# Shaping a minibinder against a rubrerythrin diiron-binding domain protein

Our target is a bacterial rubrerythrin diiron-binding domain-containing protein: MNEQYLTLKDIFDACQEVELRVAKIYAKLALLLGSVDDRVERFWATMSTEEWQHHVLVDFGRNLCEQAFDINMQITDLPTSISIDRIRNGLAEHEHRLAEMNLTLNDAFKTAIEIESSEADQLFIYLTKKIKKAVQETGQTFLLGRLNRIGKEMQHHHKALVVATKRFSNDPDIVRSALSLTDDNR

We start from this 63-residue minibinder: MRRREELSDEFDQFQLSELISLARELAGDSPDDRLVIKVVFRVFAENASGEEKEEVEDALKQL

Predicted starting complex, target first:
């Protein structure tokens, strides 16, 4: 079923789906966990908004790539470390947990750390590189500023999770896990 | 007039109404999709001012 002949279209379809699903997970966390503390609600709402903006960027980038390339072209350069099925399976587990369980705030942080350490970010980064090539091919530059900031925005996104985990979680194991997101520094 | 804003991302400078329109298209009738859009619009409203804030708040009322 997933023996892999992947097209650029398949990668865009997957990334748009993944970014929106993550935005929904974080929005549900804002709803479920924010009723007792506005700072918690605001944190999860901001995380959701940032993922939704990634969804929007991919949507606009897809339209640009459709002008520059045959979107049905076979993709042979996706890093082998990225598995769309593994990303989807991980998200399904998180979504099921949100639907079936009383989540604590610590559970929410574990969920977010797992999402943010997943291959989803690598998939998104892969696509931003294709979108940059489409900018070059079409000469349409309206996305270029945002594309150039993506690396820094993603670092800030991960740091915000670390800061929030330190602020709201009293579990040192969860804090340690969050630090690995920002961390090649030991 | 546009001195500082000429250095801004073109995507960010004029995308609020397009983001609202796209958000409405993506929301569909699903409660989960609508929840995301409500969350996103609240964040936008908190960070906006003037006419942009009013536009977002009006969009929220329609959800």
């Amino acid at each position: 079923m997933n023996e892999q002949y992947l097209t650029l279209k398949d990668i865009f379809d997957a990334c748009q789906e993944v970014e929106l699903r993550v935005a929904k997970i974080y929005a549900k966390l804002a709803l479920l966990l924010g009723s007792v503390d506005d700072r918690v609600e605001r944190f999860w709402a901001t995380m959701s908004t940032e993922e939704w903006q990634h969804h929007v960027l991919v949507d606009f980038g897809r339209n640009l790539c459709e002008q520059a390339f045959d979107i049905n072209m076979q993709i042979t350069d996706l890093p082998t470390s990225i598995s769309i099925d593994r990303i989807r399976n991980g998200l399904a587990e998180h979504e099921h947990r949100l639907a079936e369980m009383n989540l604590t705030l610590n559970d929410a942080f574990k969920t977010a750390i797992e999402i943010e350490s997943s291959e989803a970010d690598q998939l998104f980064i892969y696509l931003t590189k294709k979108i940059k090539k489409a900018v070059q091919e079409t000469g349409q530059t309206f996305l270029l500023g945002r594309l150039n900031r993506i690396g820094k925005e993603m670092q800030h996104h991960h740091k915000a999770l670390v800061v929030a985990t330190k602020r709201f979680s009293n579990d040192p194991d969860i804090v340690r896990s969050a630090l690995s997101l920002t961390d090649d520094n030991r | 007039m546009r001195r500082r804003e000429e250095l801004s991302d073109e995507f960010d400078q004029f995308q609020l109404s397009e983001l609202i329109s796209l958000a409405r298209e993506l929301a569909g009738d699903s409660p989960d999709d609508r929840l995301v859009i409500k969350v996103v619009f609240r964040v936008f409203a908190e960070n906006a001012s003037g006419e942009e804030k009013e536009e977002v708040e009006d969009a929220l009322k329609q959800l």

The site is a mostly helical surface, where the target's A27, A45, T49, W52 and V56 are bordered by the charged K24, K28, E41 and R42. The binder meets it with two helices and a loop. Nothing here comes from the bench: structures and binding outcomes alike are computed. We compare each candidate with the reference, the best design so far, and carry its changes forward only if it does better.

## 1. D9F+A23E+F44M

In this prediction, D9F+A23E+F44M makes the binder less sticky toward the target. In the reference, the binder's loop residue D9 forms a salt bridge with target R149, while its A23 in helix 1 and F44 in helix 2 lean on target W52. The candidate has no reliable pose. Losing a charge pair or crowding a ring with glutamate could hurt, but we cannot separate the changes.

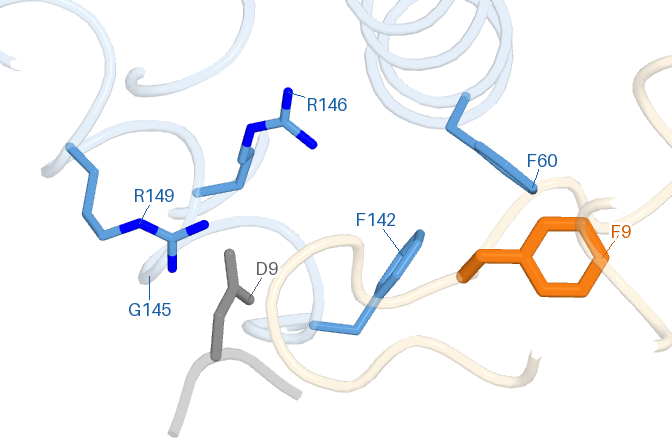
D9F laid onto the earlier pose, with the old side chain gray, the new one orange, and target residues including F142, R146 and R149 blue. These views use one predicted model apiece and draw its polar contacts as dashes; some don't hold up in repeat predictions, and the text doesn't count them.

## 2. A23F+L35R+V43S

A23F+L35R+V43S weakens predicted binding. Binder A23 normally touches target W52. On helix 2, L35 lies against target A27, K28 and L31, and V43 against target A45 and T49. Bulk, charge and polarity arrive together at these largely nonpolar contacts, and without a dependable pose, any of them could be responsible.

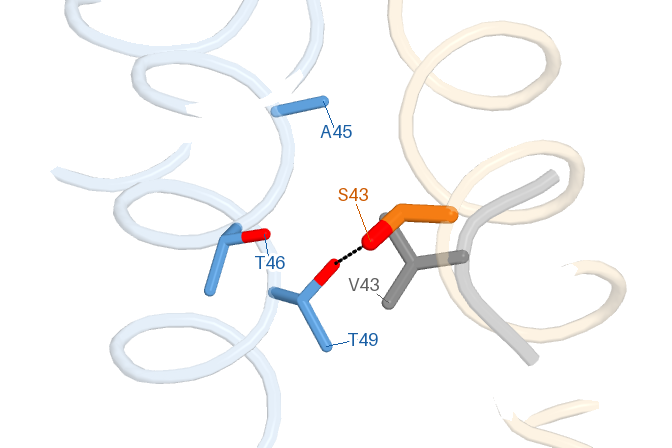
V43S beside target A45, T46 and T49.

## 3. R42E+F44R

With R42E+F44R in place, the modelled binder engages the target far worse than the reference does. Binder R42 had paired with target E41, so glutamate would put like charges together. Binder F44 had rested on target W52, where arginine replaces an aromatic ring with a charged group. Both are plausible costs, though the candidate cannot be placed with confidence.

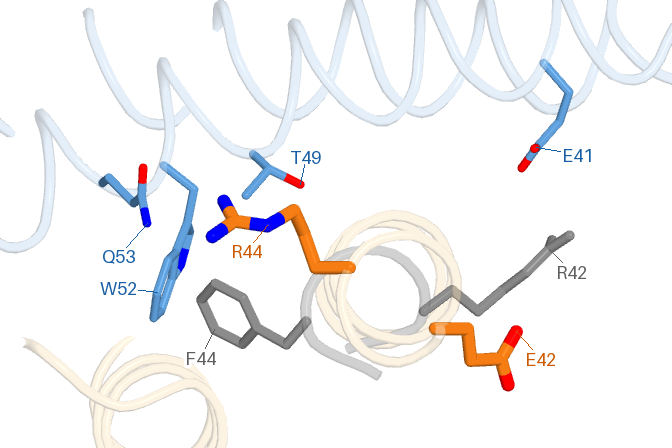
F44R and R42E laid onto the earlier pose, near target E41, T49, W52 and Q53.

## 4. V40W

In computed binding, the V40W variant is greatly improved. The valine in binder helix 2 contacts target T49 and W52. Tryptophan keeps both and also reaches target S48, packing against it and forming a hydrogen bond. Its broad ring and NH group probably suit this mix of aromatic and hydroxyl-bearing neighbours.

Elsewhere, binder F14 gains target V56 and L57, while binder D32 gives up its salt bridge to target K28. We carry V40W forward in the new reference.

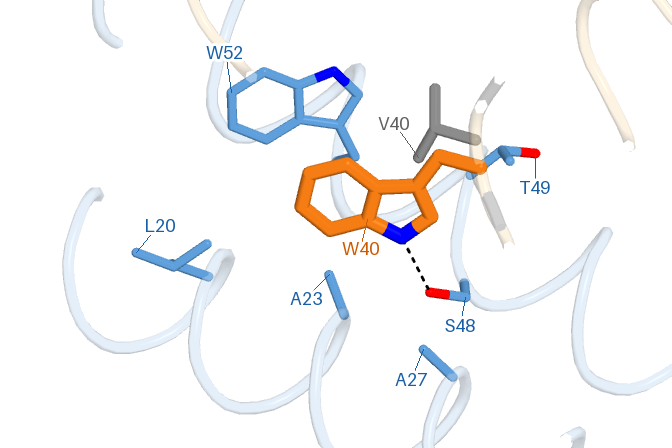
V40W among target residues including S48, T49 and W52.

## 5. L26S+E46D

As modelled, L26S+E46D leaves the binder about as sticky as before. In helix 1, L26 had nestled against target L20 and W52; serine instead hydrogen-bonds to that tryptophan. In helix 2, the shorter D46 only grazes target R42, losing the salt bridge. The pose shifts, and gains may offset losses. We keep the reference.

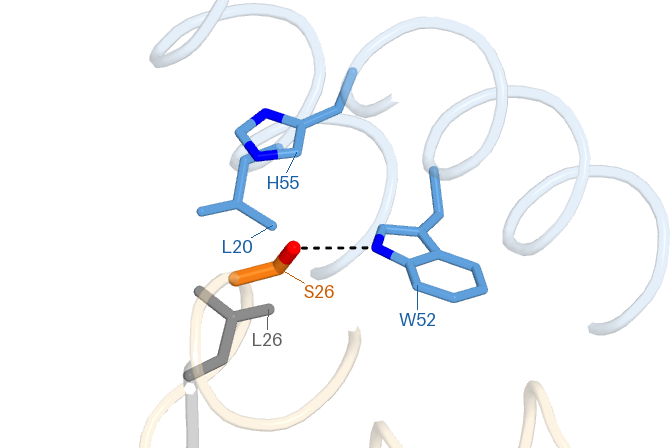
L26S with target L20, W52 and H55.

## 6. L22V+F44P

L22V+F44P sharply weakens predicted binding. Binder L22 had spanned target W52, V56 and F60, and binder F44 had touched target T49. In the shifted pose, neither replacement holds a steady contact, and binder W40 loses target T49 too. Valine has less reach, and proline tends to disrupt a helix, so either could contribute.

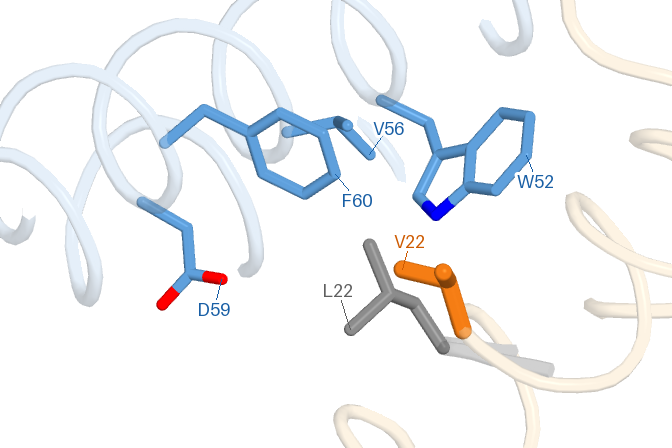
L22V near target W52, V56, D59 and F60.

## 7. A23Y

With A23Y, we expect the target to be held less well than by the reference. The binder's alanine sits against target W52, whereas tyrosine finds no lasting partner. The pose moves, and binder F11 takes over target V56 and L57 from binder F14. This lone change suggests that helix 1 has little room for a ring here, consistent with the earlier candidates that enlarged this position.

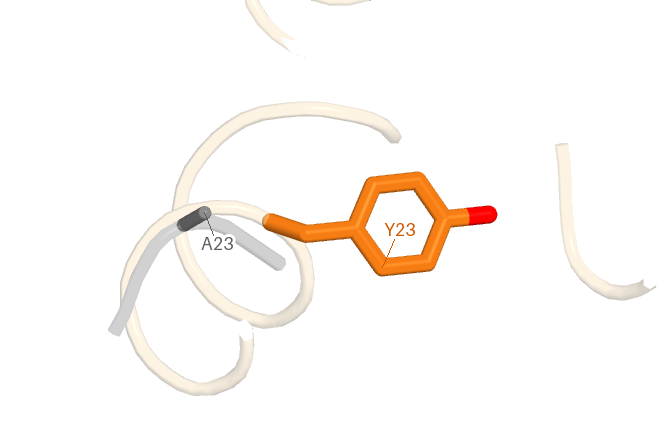
A23Y with the old binder laid onto the new pose and no target residue close enough to draw.

## 8. E10L+W40Y

For the E10L+W40Y variant, predicted binding is severely impaired, and no trustworthy pose emerges. The binder's loop residue E10 had no steady contact, while its W40 engaged target S48, T49 and W52. Tyrosine is aromatic and can hydrogen-bond, but with different geometry. That makes W40Y the likelier cause, although it is not tested alone.

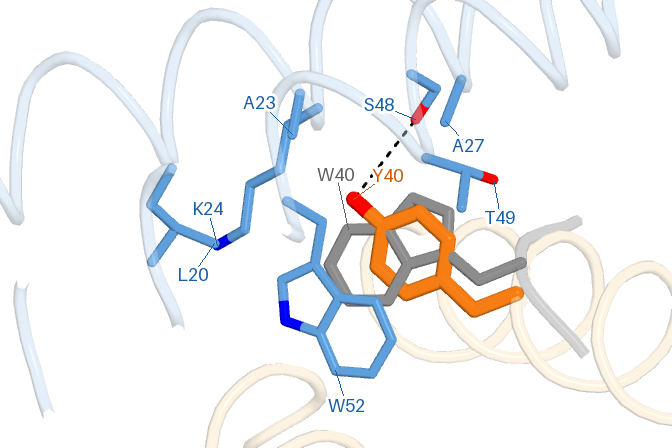
W40Y with target residues including S48, T49 and W52.

## 9. L19M

In the calculation, L19M renders the binder neither clearly more nor less sticky. Leucine in helix 1 touches target V56, and the longer, flexible methionine adds target W52 and Q53. However, binder A23 loses target W52, and binder E18 approaches the like-charged target D59. These effects may cancel, and the reference stands.

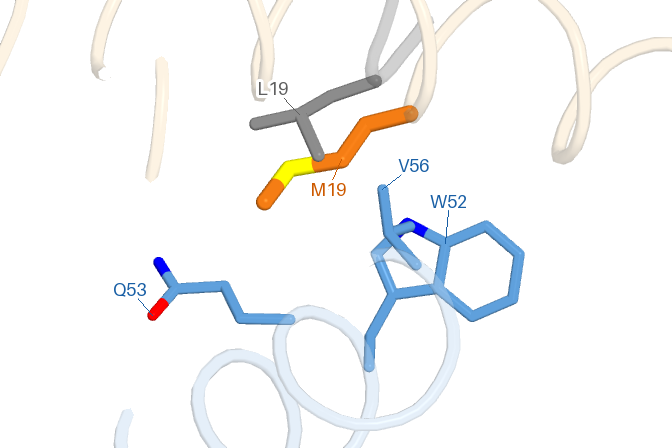
L19M beside target W52, Q53 and V56.

## 10. D9S

D9S leaves predicted binding essentially unchanged. The salt bridge that binder D9 made in the starting design is already absent from the reference, and serine makes no steady contact either. That probably explains the tolerance at this loop position. We stay with aspartate.

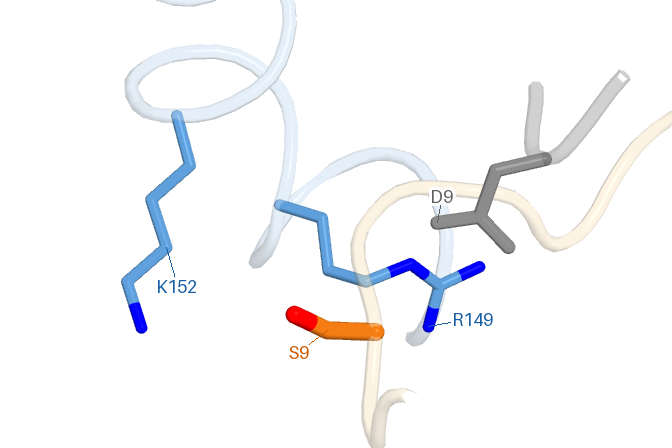
D9S near target R149 and K152, with the old binder laid onto the new pose.

## 11. Q13V+F14M+L19M

With Q13V+F14M+L19M, the modelled binder engages the target about as well as the reference does. Binder position 13 loses a glancing contact with target R149. Binder F14 had covered target V56, L57, F60 and L143; in the shifted pose, methionine meets target F142 instead. Binder M19 again reaches target W52, Q53 and V56. The loop seems able to trade one hydrophobic contact for another, but none of these changes is kept.

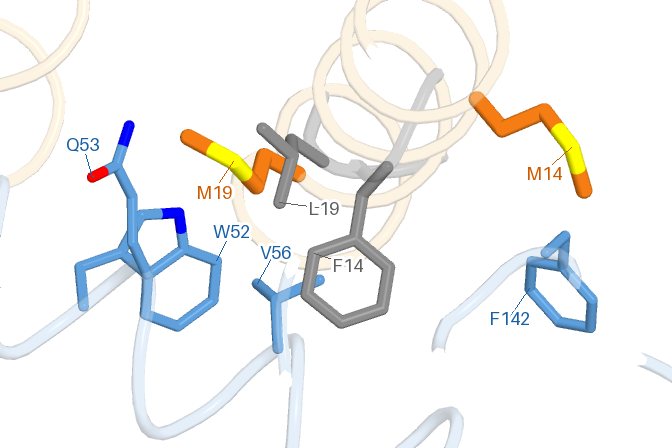
F14M and L19M with target W52, Q53, V56 and F142, the old binder laid onto the new pose.

## 12. E10D+W40M+E46D

Computed binding is heavily impaired in the E10D+W40M+E46D variant, whose placement is uncertain. Binder E10 had no regular partner, and shortening binder E46, which pairs with target R42, was tolerated in candidate 5. Suspicion therefore falls on W40M, without proof: methionine lacks both the broad ring and the NH group that tryptophan offers near target S48.

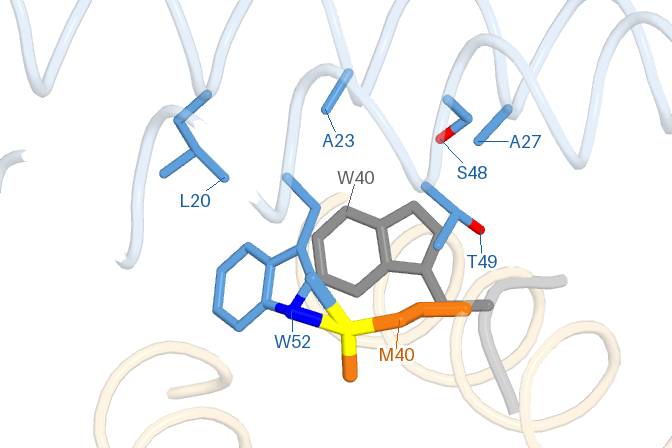
W40M among target residues including S48, T49 and W52.

## 13. L7E+L26I+V43D

The prediction for L7E+L26I+V43D is a binder roughly as sticky as the reference. Binder position 7 has no steady contact either way, and I26 keeps target W52 but loses target L20. Binder D43 preserves valine's packing against target A45 and T49 and adds hydrogen bonds to target T46 and T49. Those threonine hydroxyls may compensate for bringing a charge into the interface. The reference stays.

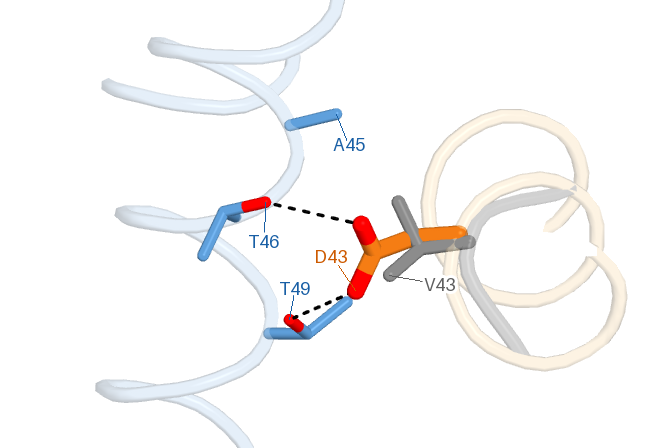
V43D beside target A45, T46 and T49.

## 14. E10F+F11L

E10F+F11L strengthens predicted binding. Where binder E10 had no steady partner, phenylalanine lies against target Q53, V56 and R146. Binder position 11 has no stable contact before or after. The pose shifts, bringing binder M1 to target R149 and binder R3 into a salt bridge with target E50. The new ring may help seat the loop, but the credit belongs to the pair, and both join V40W in the reference.

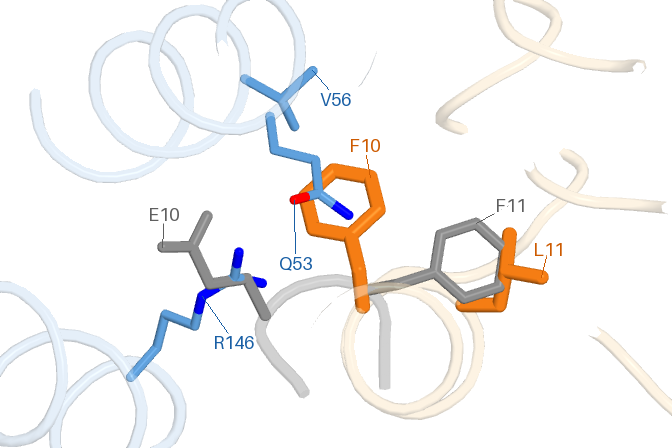
E10F and F11L with target Q53, V56 and R146, the old binder laid onto the new pose.

## 15. L7A

With L7A in place, the target is expected to be engaged worse than by the reference. The binder's leucine only brushes target T46, T49, E50 and Q53, and alanine holds none of them. Nearby, binder M1, R3 and E6 lose contacts with target R149, A160 and H156, respectively. Even a lightly touching side chain may help position its neighbours, so we retain leucine.

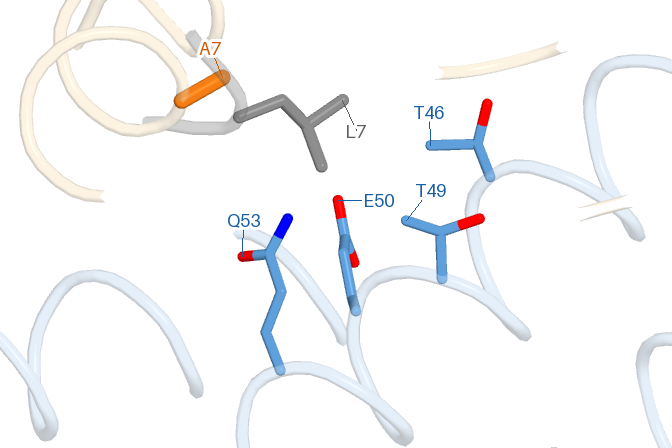
L7A near target T46, T49, E50 and Q53.

## 16. S8E+L11E+F14I

In terms of predicted binding, the S8E+L11E+F14I variant is improved. Binder I14 keeps phenylalanine's contacts with target V56, F60 and L143 and adds target L57. Binder positions 8 and 11 remain without steady partners. As the pose shifts, the backbone of binder L19 hydrogen-bonds to target W52 and binder L22 gains target F60, while the contacts recently gained by binder M1 and R3 disappear.

Branched isoleucine may fit this hydrophobic patch better, and the glutamates may favor facing water, but no change is isolated. All three are carried forward.

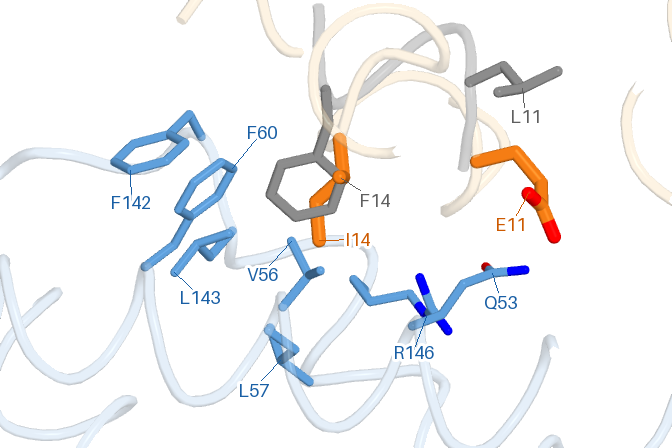
F14I and L11E with target residues including V56, L57, F60 and L143.

## What this target wants

The best design overall is candidate 16, which differs from the start by S8E+E10F+F11E+F14I+V40W: MRRREELEDFEDQIQLSELISLARELAGDSPDDRLVIKVWFRVFAENASGEEKEEVEDALKQL

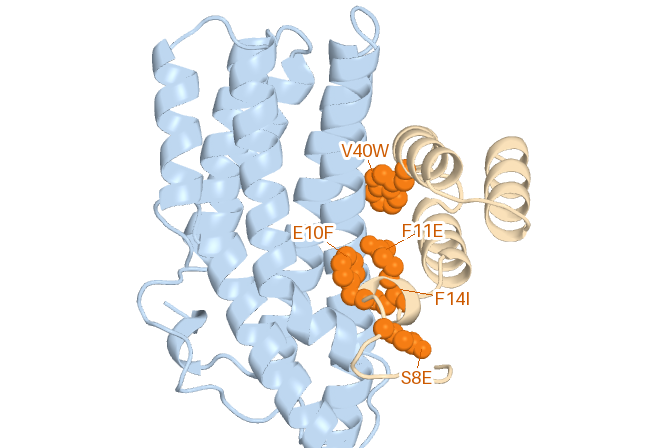
The whole final complex, with the target pale blue, the binder pale orange and side chains that differ from the start as orange spheres.

This design is predicted to bind far better than the starting one, and its interface is modelled with confidence. Above all, the predictions favor tryptophan at binder position 40, against target S48, T49 and W52. It gives a large gain alone, and both candidates that replace it, alongside other changes, fare far worse.

Around target W52, they favor keeping the binder's small A23 and hydrophobic L22 and F44. Binder position 14 is well served by a hydrophobic side chain facing target V56, L57, F60 and L143, and position 19 accepts leucine or methionine. Binder F10 arrives with an improvement but is not among the final contacts, so its lasting role is unclear.

Binder V36, V39 and V43 extend the packing along helix 2, although position 43 also accommodates a hydrogen-bonding aspartate in one combination. At the edges, binder D33 pairs with target K24 and binder E46 with target R42; the latter pair appears dispensable.

The predictions argue against a bulky residue at binder position 23. With less certainty, because the changes come in groups, they also argue against shortening L22, putting proline or arginine at position 44, reversing the charge at position 42, and giving up W40.